Target, protein ApaG from Bdellovibrio bacteriovorus: MQKTSIPDFQITAKVVYVPSESRPDEGYHFFAYKITITNTGSTPAQLMSRHWVITDALGKKEEVRGPGVVGLQPKIQPGQTFEYDSACPLTTSTGSMVGRYFFVGESGESFSVEVPEFYLIAPLALH

Starting antibody Fv, with heavy (HC) and light (LC) chains each numbered sequentially: VH: QVQLVQSGAEVKKPGASVKVSCKASGYTVISPYSHWVRQAPGQGLEWMGYINTLTGTVKYNEKFKGKATMTSDTSASTAYMELSSLRSDDTAVYYCARPRTPEHVFLYWGQGTTVTVSS VL: DIVMTQSPSTLSASVGDRVTITCKASQSIDIYLAWYQQKPGKAPKLLISDASSLQSGVPSRFSGSGSGTEFTLTISSLQPDDFATYFCQQALVLPHTFGQGTKLEIK

Folding the sequences together gives this model.
Amino acid sequence: MQKTSIPDFQITAKVVYVPSESRPDEGYHFFAYKITITNTGSTPAQLMSRHWVITDALGKKEEVRGPGVVGLQPKIQPGQTFEYDSACPLTTSTGSMVGRYFFVGESGESFSVEVPEFYLIAPLALH
Amino acid sequence: QVQLVQSGAEVKKPGASVKVSCKASGYTVISPYSHWVRQAPGQGLEWMGYINTLTGTVKYNEKFKGKATMTSDTSASTAYMELSSLRSDDTAVYYCARPRTPEHVFLYWGQGTTVTVSS
Amino acid sequence: DIVMTQSPSTLSASVGDRVTITCKASQSIDIYLAWYQQKPGKAPKLLISDASSLQSGVPSRFSGSGSGTEFTLTISSLQPDDFATYFCQQALVLPHTFGQGTKLEIK
């Protein structure tokens, strides 16, 4: 996984294909992902909102925007890690996600941190 | 499309428990978060909590801690909510609800399960 | 908890009327406000998310506006199918909370 920190945050994504929630013969592929957000800087910041762009194997894009994550807007202290789990279904066996988290810093300044593109790949699609 | 099908109506005596089920079928909802909302007769809507059906992680509205227990069976695409030590004021319609995306805005609702608690 | 207060509690109107329902939050929820319609014996139906985003399949006579602490749902020309109870919901933080409801009745 590539670290996505700019300058004061490190964000990682871990993806798992979930066979029990998938129906490949009906074109439904279910991916779970865990996001880990670590404040590697020296000042706290509050996670306010997120933006995801989801691209399937046919190039079809879907966008997801929302407040914070999972009903929370965590204030992440220096050295602190926040994690959450979510999911992304696709109608193709592969695809990708790229995202951005929007923060407010200690002085009220707004900034964002990009999550570099990560891939959603069903096990059989590796062939 | 996505359907959430809940278990049937229940009539219980005070002190009993009840377990309501919510099965997702058709196209699977995007969000792993299955929410529960209650509506007492003639009343508004109250959010009770959610379960992440992939990890089993639960968040309860503090009002319902100790009353409600949320579980899931991923292999059956089913979420459950058990209500314990039933009282007459637990009489309500209980809905399961799920967002299409990881939002907490409910696009998909079950048909509701009426739980009646009477002596 | 964020308290959501709707007004009015009951609204009597005629077919063809323009109606407005207001929802106030006890603290800012930015745009993260949803509107639901509920008919007797039925589950709620999502009409609007993010204060103003109309759900697919919802008639264009429904509209929403607002941000921060004050929000409105407007029905531009009331139809017979619109007589129902309407709820707002804040979607910003847990626990998610609903307004007490506005019952829209035929006059």

All structures and binding outcomes here are computed predictions, not measurements.

## Variant 1

Relative to the starting design, would valine in place of LC Leu94 be expected to raise or lower binding?

Result: Most likely raise it, by a wide margin. Both residues rest against target Gly71 and share a backbone hydrogen bond with it, while HC Pro102 gains contact with target Arg50. The contacts explain little, though a shorter side chain may fit this CDR-L3 site better. This variant becomes the parent, the design on which further substitutions are made.

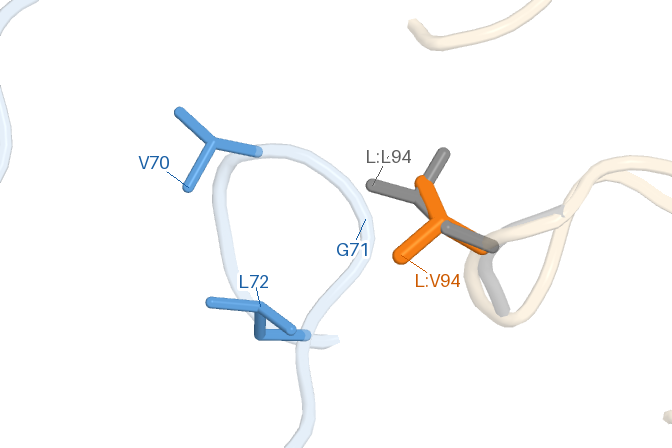
Valine (orange) in place of LC Leu94 (gray), with target Val70, Gly71 and Leu72 (blue). These views use one predicted model apiece and draw its polar contacts as dashes; the description keeps to bonds found in a majority of the models.

## Variant 2

Should I expect isoleucine in place of HC Val29, tryptophan in place of HC Tyr50 and asparagine in place of HC Arg100 to boost binding?

Result: No, expect a decline. Neutral asparagine gives up the salt bridge to target Glu62, a plausible cause. Tryptophan keeps the hydrogen bond to target Val70 but loses the packing, and isoleucine's backbone gains a bond to target Tyr28.

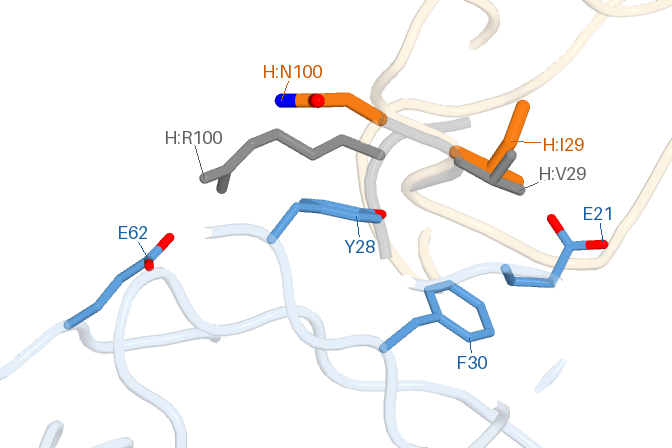
Isoleucine and asparagine in place of HC Val29 and Arg100, with target Tyr28 and Glu62.

## Variant 3

True or false: lysine, methionine and phenylalanine in place of HC Tyr27, Val29 and Pro32 change predicted binding very little.

Result: False; predicted binding deteriorates. Phenylalanine extends CDR-H1 to target Phe30 and Ala32, and the other two add backbone hydrogen bonds. However, HC His104 loses packing with target Val70 and its bond to Gly71, suggesting that extra bulk here unsettles CDR-H3.

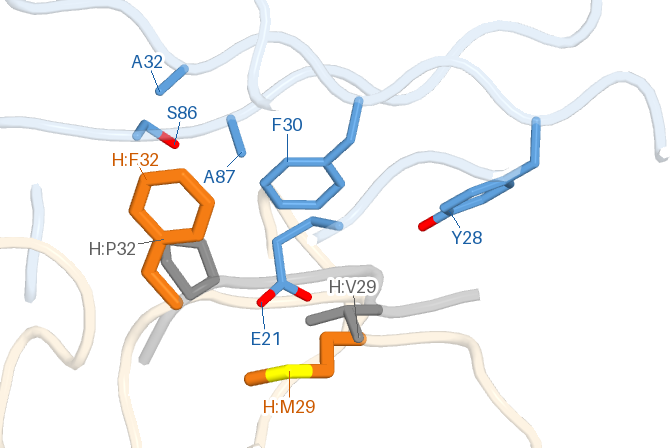
Phenylalanine and methionine in place of HC Pro32 and Val29, with target Tyr28, Phe30 and Ala32.

## Variant 4

How would binding shift with serine in place of HC Val29 and aspartate in place of LC Leu92?

Result: It would likely weaken. Serine only grazes the target, as valine does, and aspartate trades packing against target Gln73 for a hydrogen bond. HC Pro102 loses its hold on target Arg50, which may matter more than either local change.

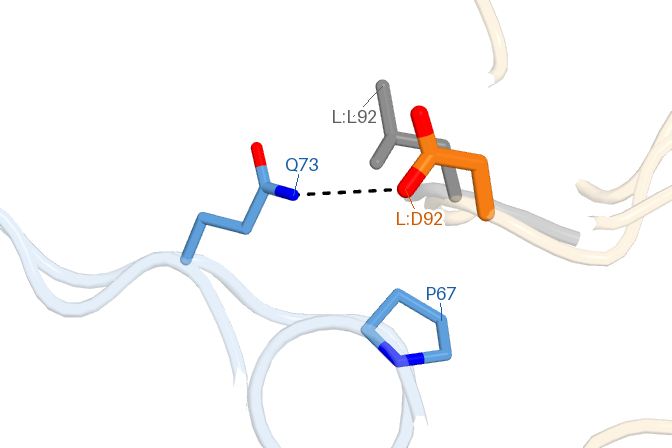
Aspartate in place of LC Leu92, with target Pro67 and Gln73.

## Variant 5

Would asparagine, alanine and aspartate in place of HC Val29, Thr101 and His104 be expected to raise or lower binding?

Result: Raise it slightly, most likely. Aspartate exchanges histidine's contacts with target Val70 and Gly71 for a salt bridge to the positively charged target Arg50. Asparagine settles against target Pro89 and alanine against target Ala87. The new contacts seem just to outweigh the old, and all three substitutions carry forward.

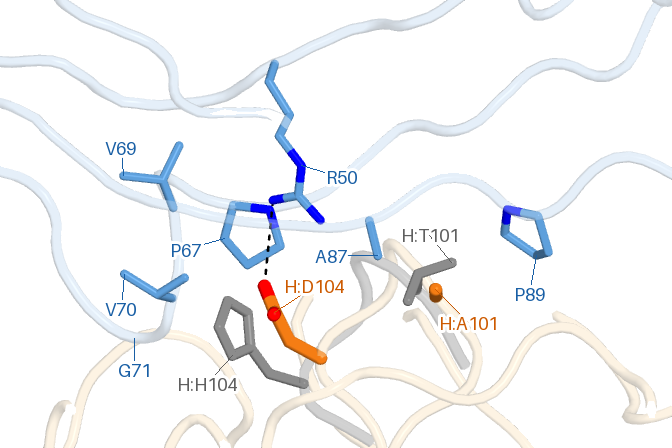
Aspartate and alanine in place of HC His104 and Thr101, with target Arg50, Val70 and Ala87.

## Variant 6

Should I expect glutamine in place of HC Pro102 and tyrosine in place of LC His96 to boost binding?

Result: Yes, a boost is likely. Glutamine keeps proline's contacts with target Arg50 and Val64, and its amide adds a hydrogen bond to the backbone of target Ala87. The longer tyrosine lies against target Gly71, which histidine hardly reaches. Either could be responsible; both join the parent.

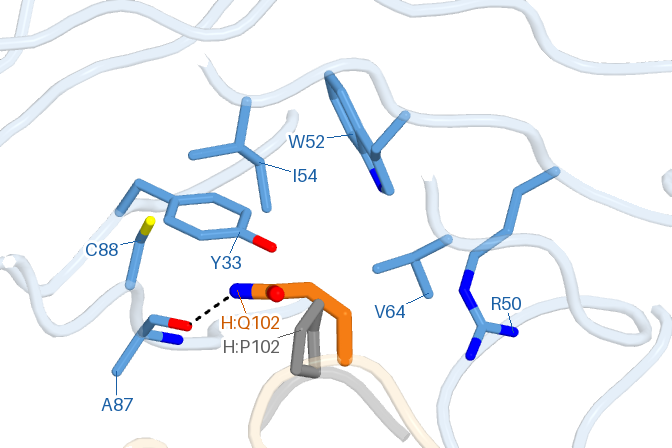
Glutamine in place of HC Pro102, with target Arg50, Val64 and Ala87.

## Variant 7

True or false: compared with the parent, asparagine in place of LC Leu92 changes predicted binding very little.

Result: True. A hydrogen bond to target Gln73 replaces leucine's packing against it. Glutamine can offer either interaction, and the trade appears even. The parent keeps leucine.

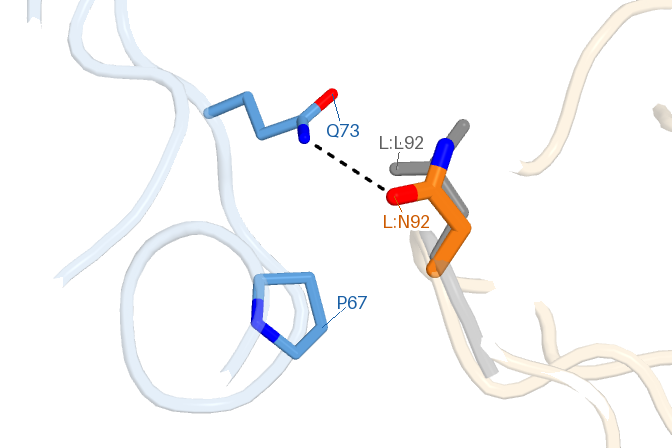
Asparagine in place of LC Leu92, with target Pro67 and Gln73.

## Variant 8

How would binding shift with glutamate in place of HC Asp104 and asparagine in place of LC Val93?

Result: It would probably not shift. Glutamate preserves the salt bridge to target Arg50 and also touches target Pro67, so charge may matter more than length. Asparagine hydrogen-bonds to target Gln73 where valine packs. Neither is kept.

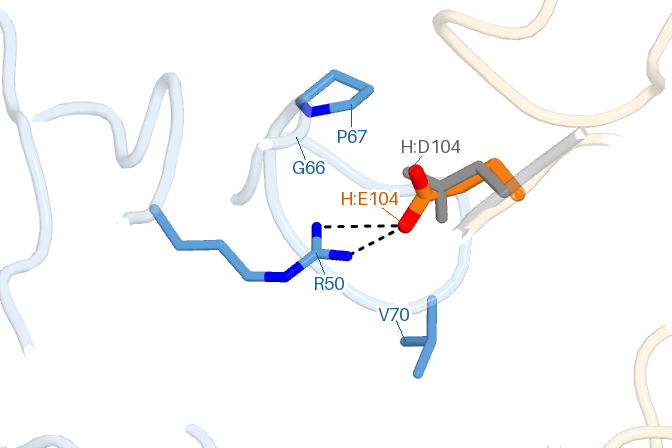
Glutamate in place of HC Asp104, with target Arg50 and Pro67.

## Variant 9

Would methionine in place of HC Thr28, valine in place of HC Gln102 and tyrosine in place of LC Val94 be expected to raise or lower binding?

Result: Lower it sharply, most likely. Methionine loses the backbone bond to target Tyr28, and valine cannot supply glutamine's bond to target Ala87. Tyrosine gains a bond to target Val70 while HC Tyr50 loses its own, hinting that a large residue at LC 94 crowds this loop.

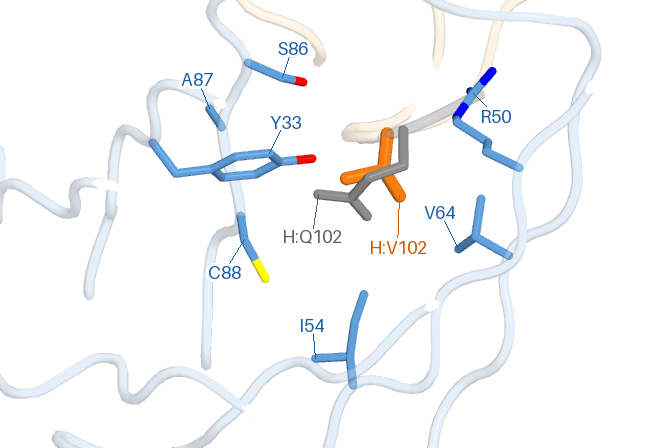
Valine in place of HC Gln102, with target Arg50, Val64 and Ala87.

## Variant 10

Should I expect tryptophan in place of HC Leu54 to boost binding?

Result: No, expect a decline. Leucine touches target Phe30, whereas tryptophan also spreads over target Ala32, Asp85, Ser86 and Ala87. HC Pro32 loses its contacts with those last two, so the large ring seems to displace a useful neighbor.

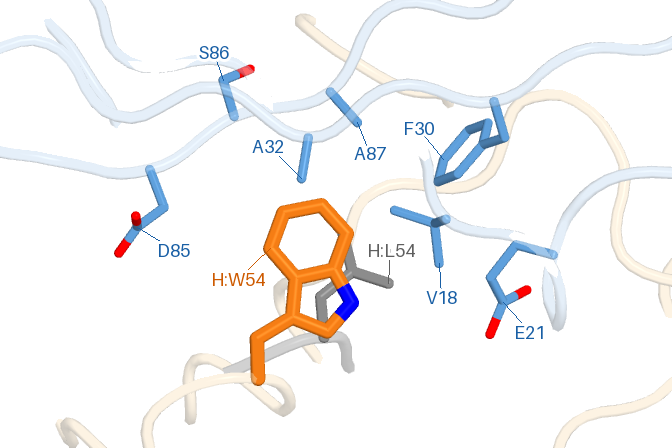
Tryptophan in place of HC Leu54, with target Phe30, Ser86 and Ala87.

## Variant 11

True or false: proline in place of HC Asn29 changes predicted binding very little.

Result: True. Proline sits against target Pro89, which asparagine only brushes in this parent. HC Pro32 loses contact with target Ser86 and HC Leu54 with target Phe30, perhaps canceling the gain. Asparagine stays.

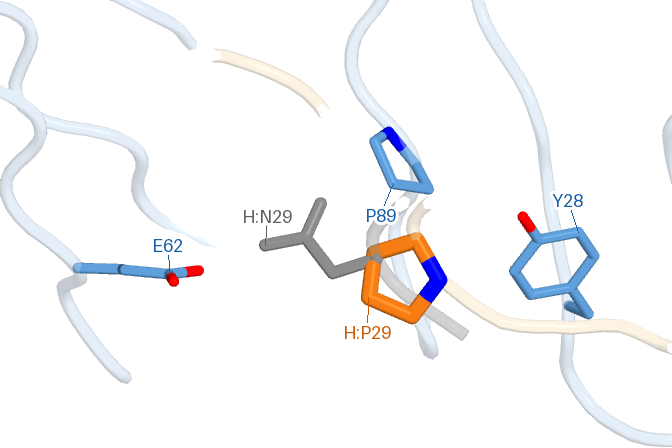
Proline in place of HC Asn29, with target Tyr28, Glu62 and Pro89.

## Variant 12

How would binding shift if the binder took on tryptophan in place of LC Leu92?

Result: It would probably not shift. Tryptophan reaches beyond target Gln73 to Met48 and Pro67 and adds a backbone bond to Gln73, while LC Val93 loses contact with that residue. The broader coverage brings no predicted benefit, and the parent stands.

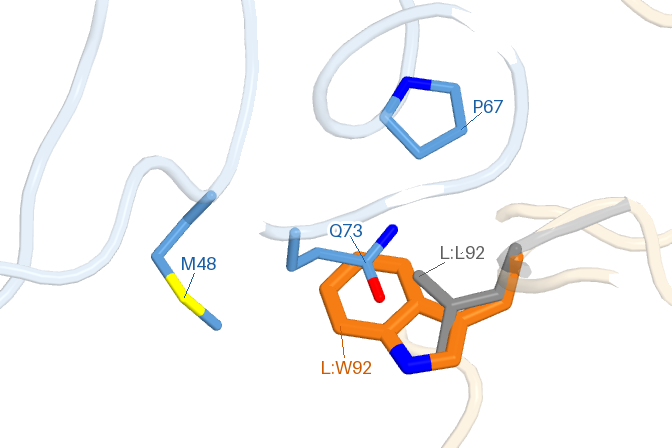
Tryptophan in place of LC Leu92, with target Met48, Pro67 and Gln73.

## Variant 13

Would tryptophan, aspartate and valine in place of HC Pro32, Glu103 and Asp104 be expected to raise or lower binding?

Result: Most likely lower it a great deal. Valine forfeits the salt bridge to target Arg50, and aspartate loses glutamate's marginal contacts. Tryptophan adds target Phe30 and Asp85, but HC Thr55 comes away from Asp85. Lost charge pairing and crowding may both contribute.

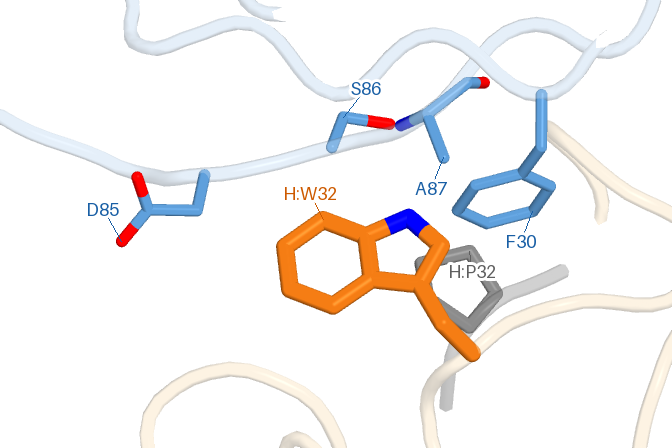
Tryptophan in place of HC Pro32, with target Phe30, Asp85, Ser86 and Ala87.

## Variant 14

Should I expect methionine in place of HC Gln102, with tyrosine and glutamate in place of LC Ala91 and Leu92, to boost binding?

Result: No, expect no change. Methionine loses the bond to target Ala87 but nestles among target Trp52, Ile54, Val64 and Cys88, where nonpolar packing may compensate. Both LC substitutions add contact with target Pro67. None carries forward.

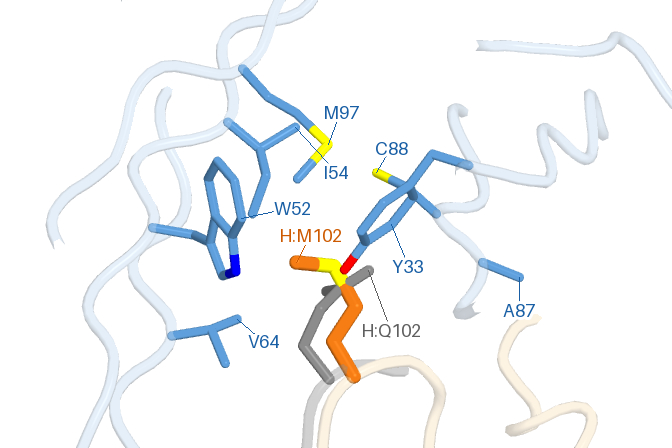
Methionine in place of HC Gln102, with target Trp52, Ile54, Val64 and Cys88.

## Variant 15

True or false: tyrosine in place of HC Asp104 and isoleucine in place of LC Tyr32 change predicted binding very little.

Result: False; predicted binding deteriorates. Both new residues touch target Pro67, but the salt bridge to target Arg50 disappears, as does the LC ring's contact with target Gly66. Either loss could account for the decline.

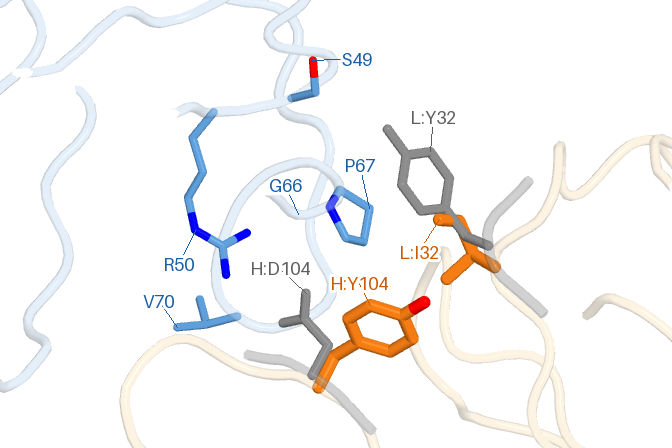
Isoleucine in place of LC Tyr32 and tyrosine in place of HC Asp104, with target Arg50, Gly66 and Pro67.

## Variant 16

How would binding shift with isoleucine in place of HC Thr28?

Result: It would probably stay level. Threonine's backbone hydrogen bond to target Tyr28 gives way to nonpolar packing against the same residue, apparently a fair exchange. Threonine stays.

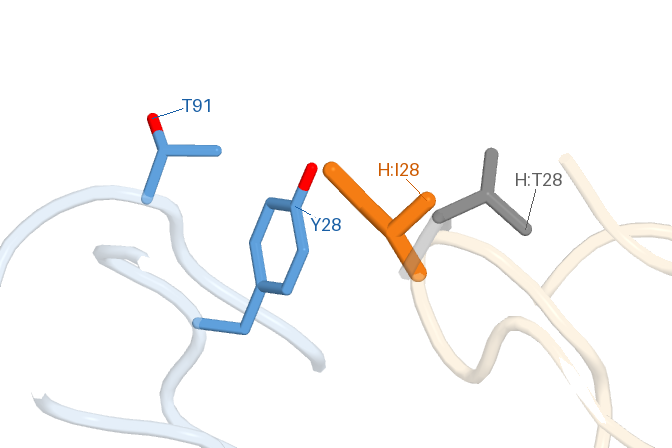
Isoleucine in place of HC Thr28, with target Tyr28 and Thr91.

## Variant 17

Relative to the parent, would asparagine in place of HC Asp104 and leucine in place of LC Val94 be expected to raise or lower binding?

Result: Lower it, most likely. Asparagine resembles aspartate in shape but lacks the charge to pair with target Arg50. Leucine keeps the contacts with target Gly71, yet variant 1 favors valine there, so the lost salt bridge cannot take sole blame.

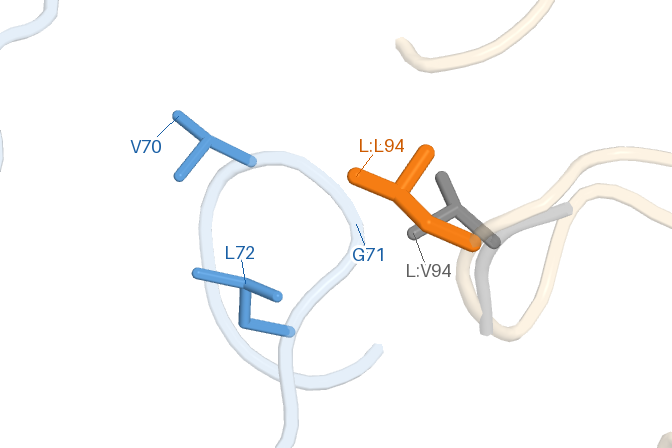
Leucine in place of LC Val94, with target Val70, Gly71 and Leu72.

## Variant 18

Should I expect leucine and methionine in place of HC Asn29 and Ala101 to boost binding?

Result: No, expect a slight decline. Both press against target Pro89, and methionine also reaches target Glu62. HC Gln102 loses contact with target Val64 and LC Tyr96 with target Gly71, possibly because the added bulk shifts the fit.

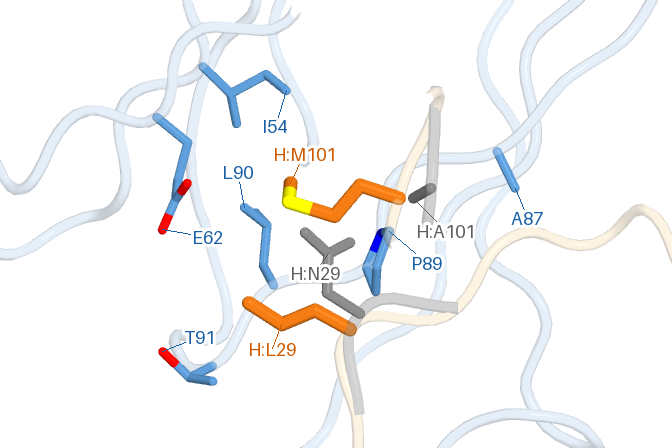
Leucine and methionine in place of HC Asn29 and Ala101, with target Glu62 and Pro89.

## What the predictions favor

Variant 6 is the best overall, with a confidently modelled interface and far better predicted binding than the start. It carries the substitutions to HC Asn29, Ala101, Gln102 and Asp104 and to LC Val94 and Tyr96.

Its sequence: VH: QVQLVQSGAEVKKPGASVKVSCKASGYTNISPYSHWVRQAPGQGLEWMGYINTLTGTVKYNEKFKGKATMTSDTSASTAYMELSSLRSDDTAVYYCARPRAQEDVFLYWGQGTTVTVSS VL: DIVMTQSPSTLSASVGDRVTITCKASQSIDIYLAWYQQKPGKAPKLLISDASSLQSGVPSRFSGSGSGTEFTLTISSLQPDDFATYFCQQALVVPYTFGQGTKLEIK

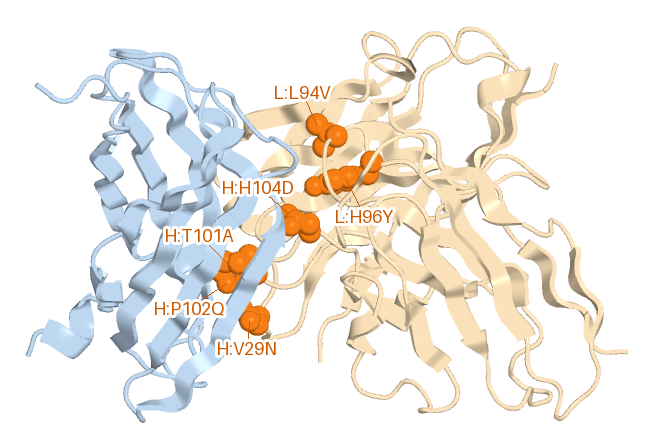
The final complex, with the target pale blue, the binder pale orange and side chains that differ from the start as orange spheres.

The clearest predicted preference is for compact valine at LC 94, against target Gly71, a residue that LC Tyr96 also contacts. In CDR-H3, the predictions favor an acid at HC 104 facing target Arg50, arginine at HC 100 facing target Glu62, and glutamine at HC 102 bonding to target Ala87, with methionine a possible alternative. They also favor keeping LC Tyr32 over target Gly66 and Pro67. Apart from LC 94, these preferences are inferred from combined substitutions.

Modest nonpolar residues, HC Pro32 and Leu54, appear to suit the surface around target Phe30, Ser86 and Ala87, while LC 92 and HC 28 tolerate both polar and nonpolar side chains. The predictions argue against removing either salt bridge or placing large aromatic rings at HC 32, HC 54 or LC 94, where added contacts come with losses elsewhere.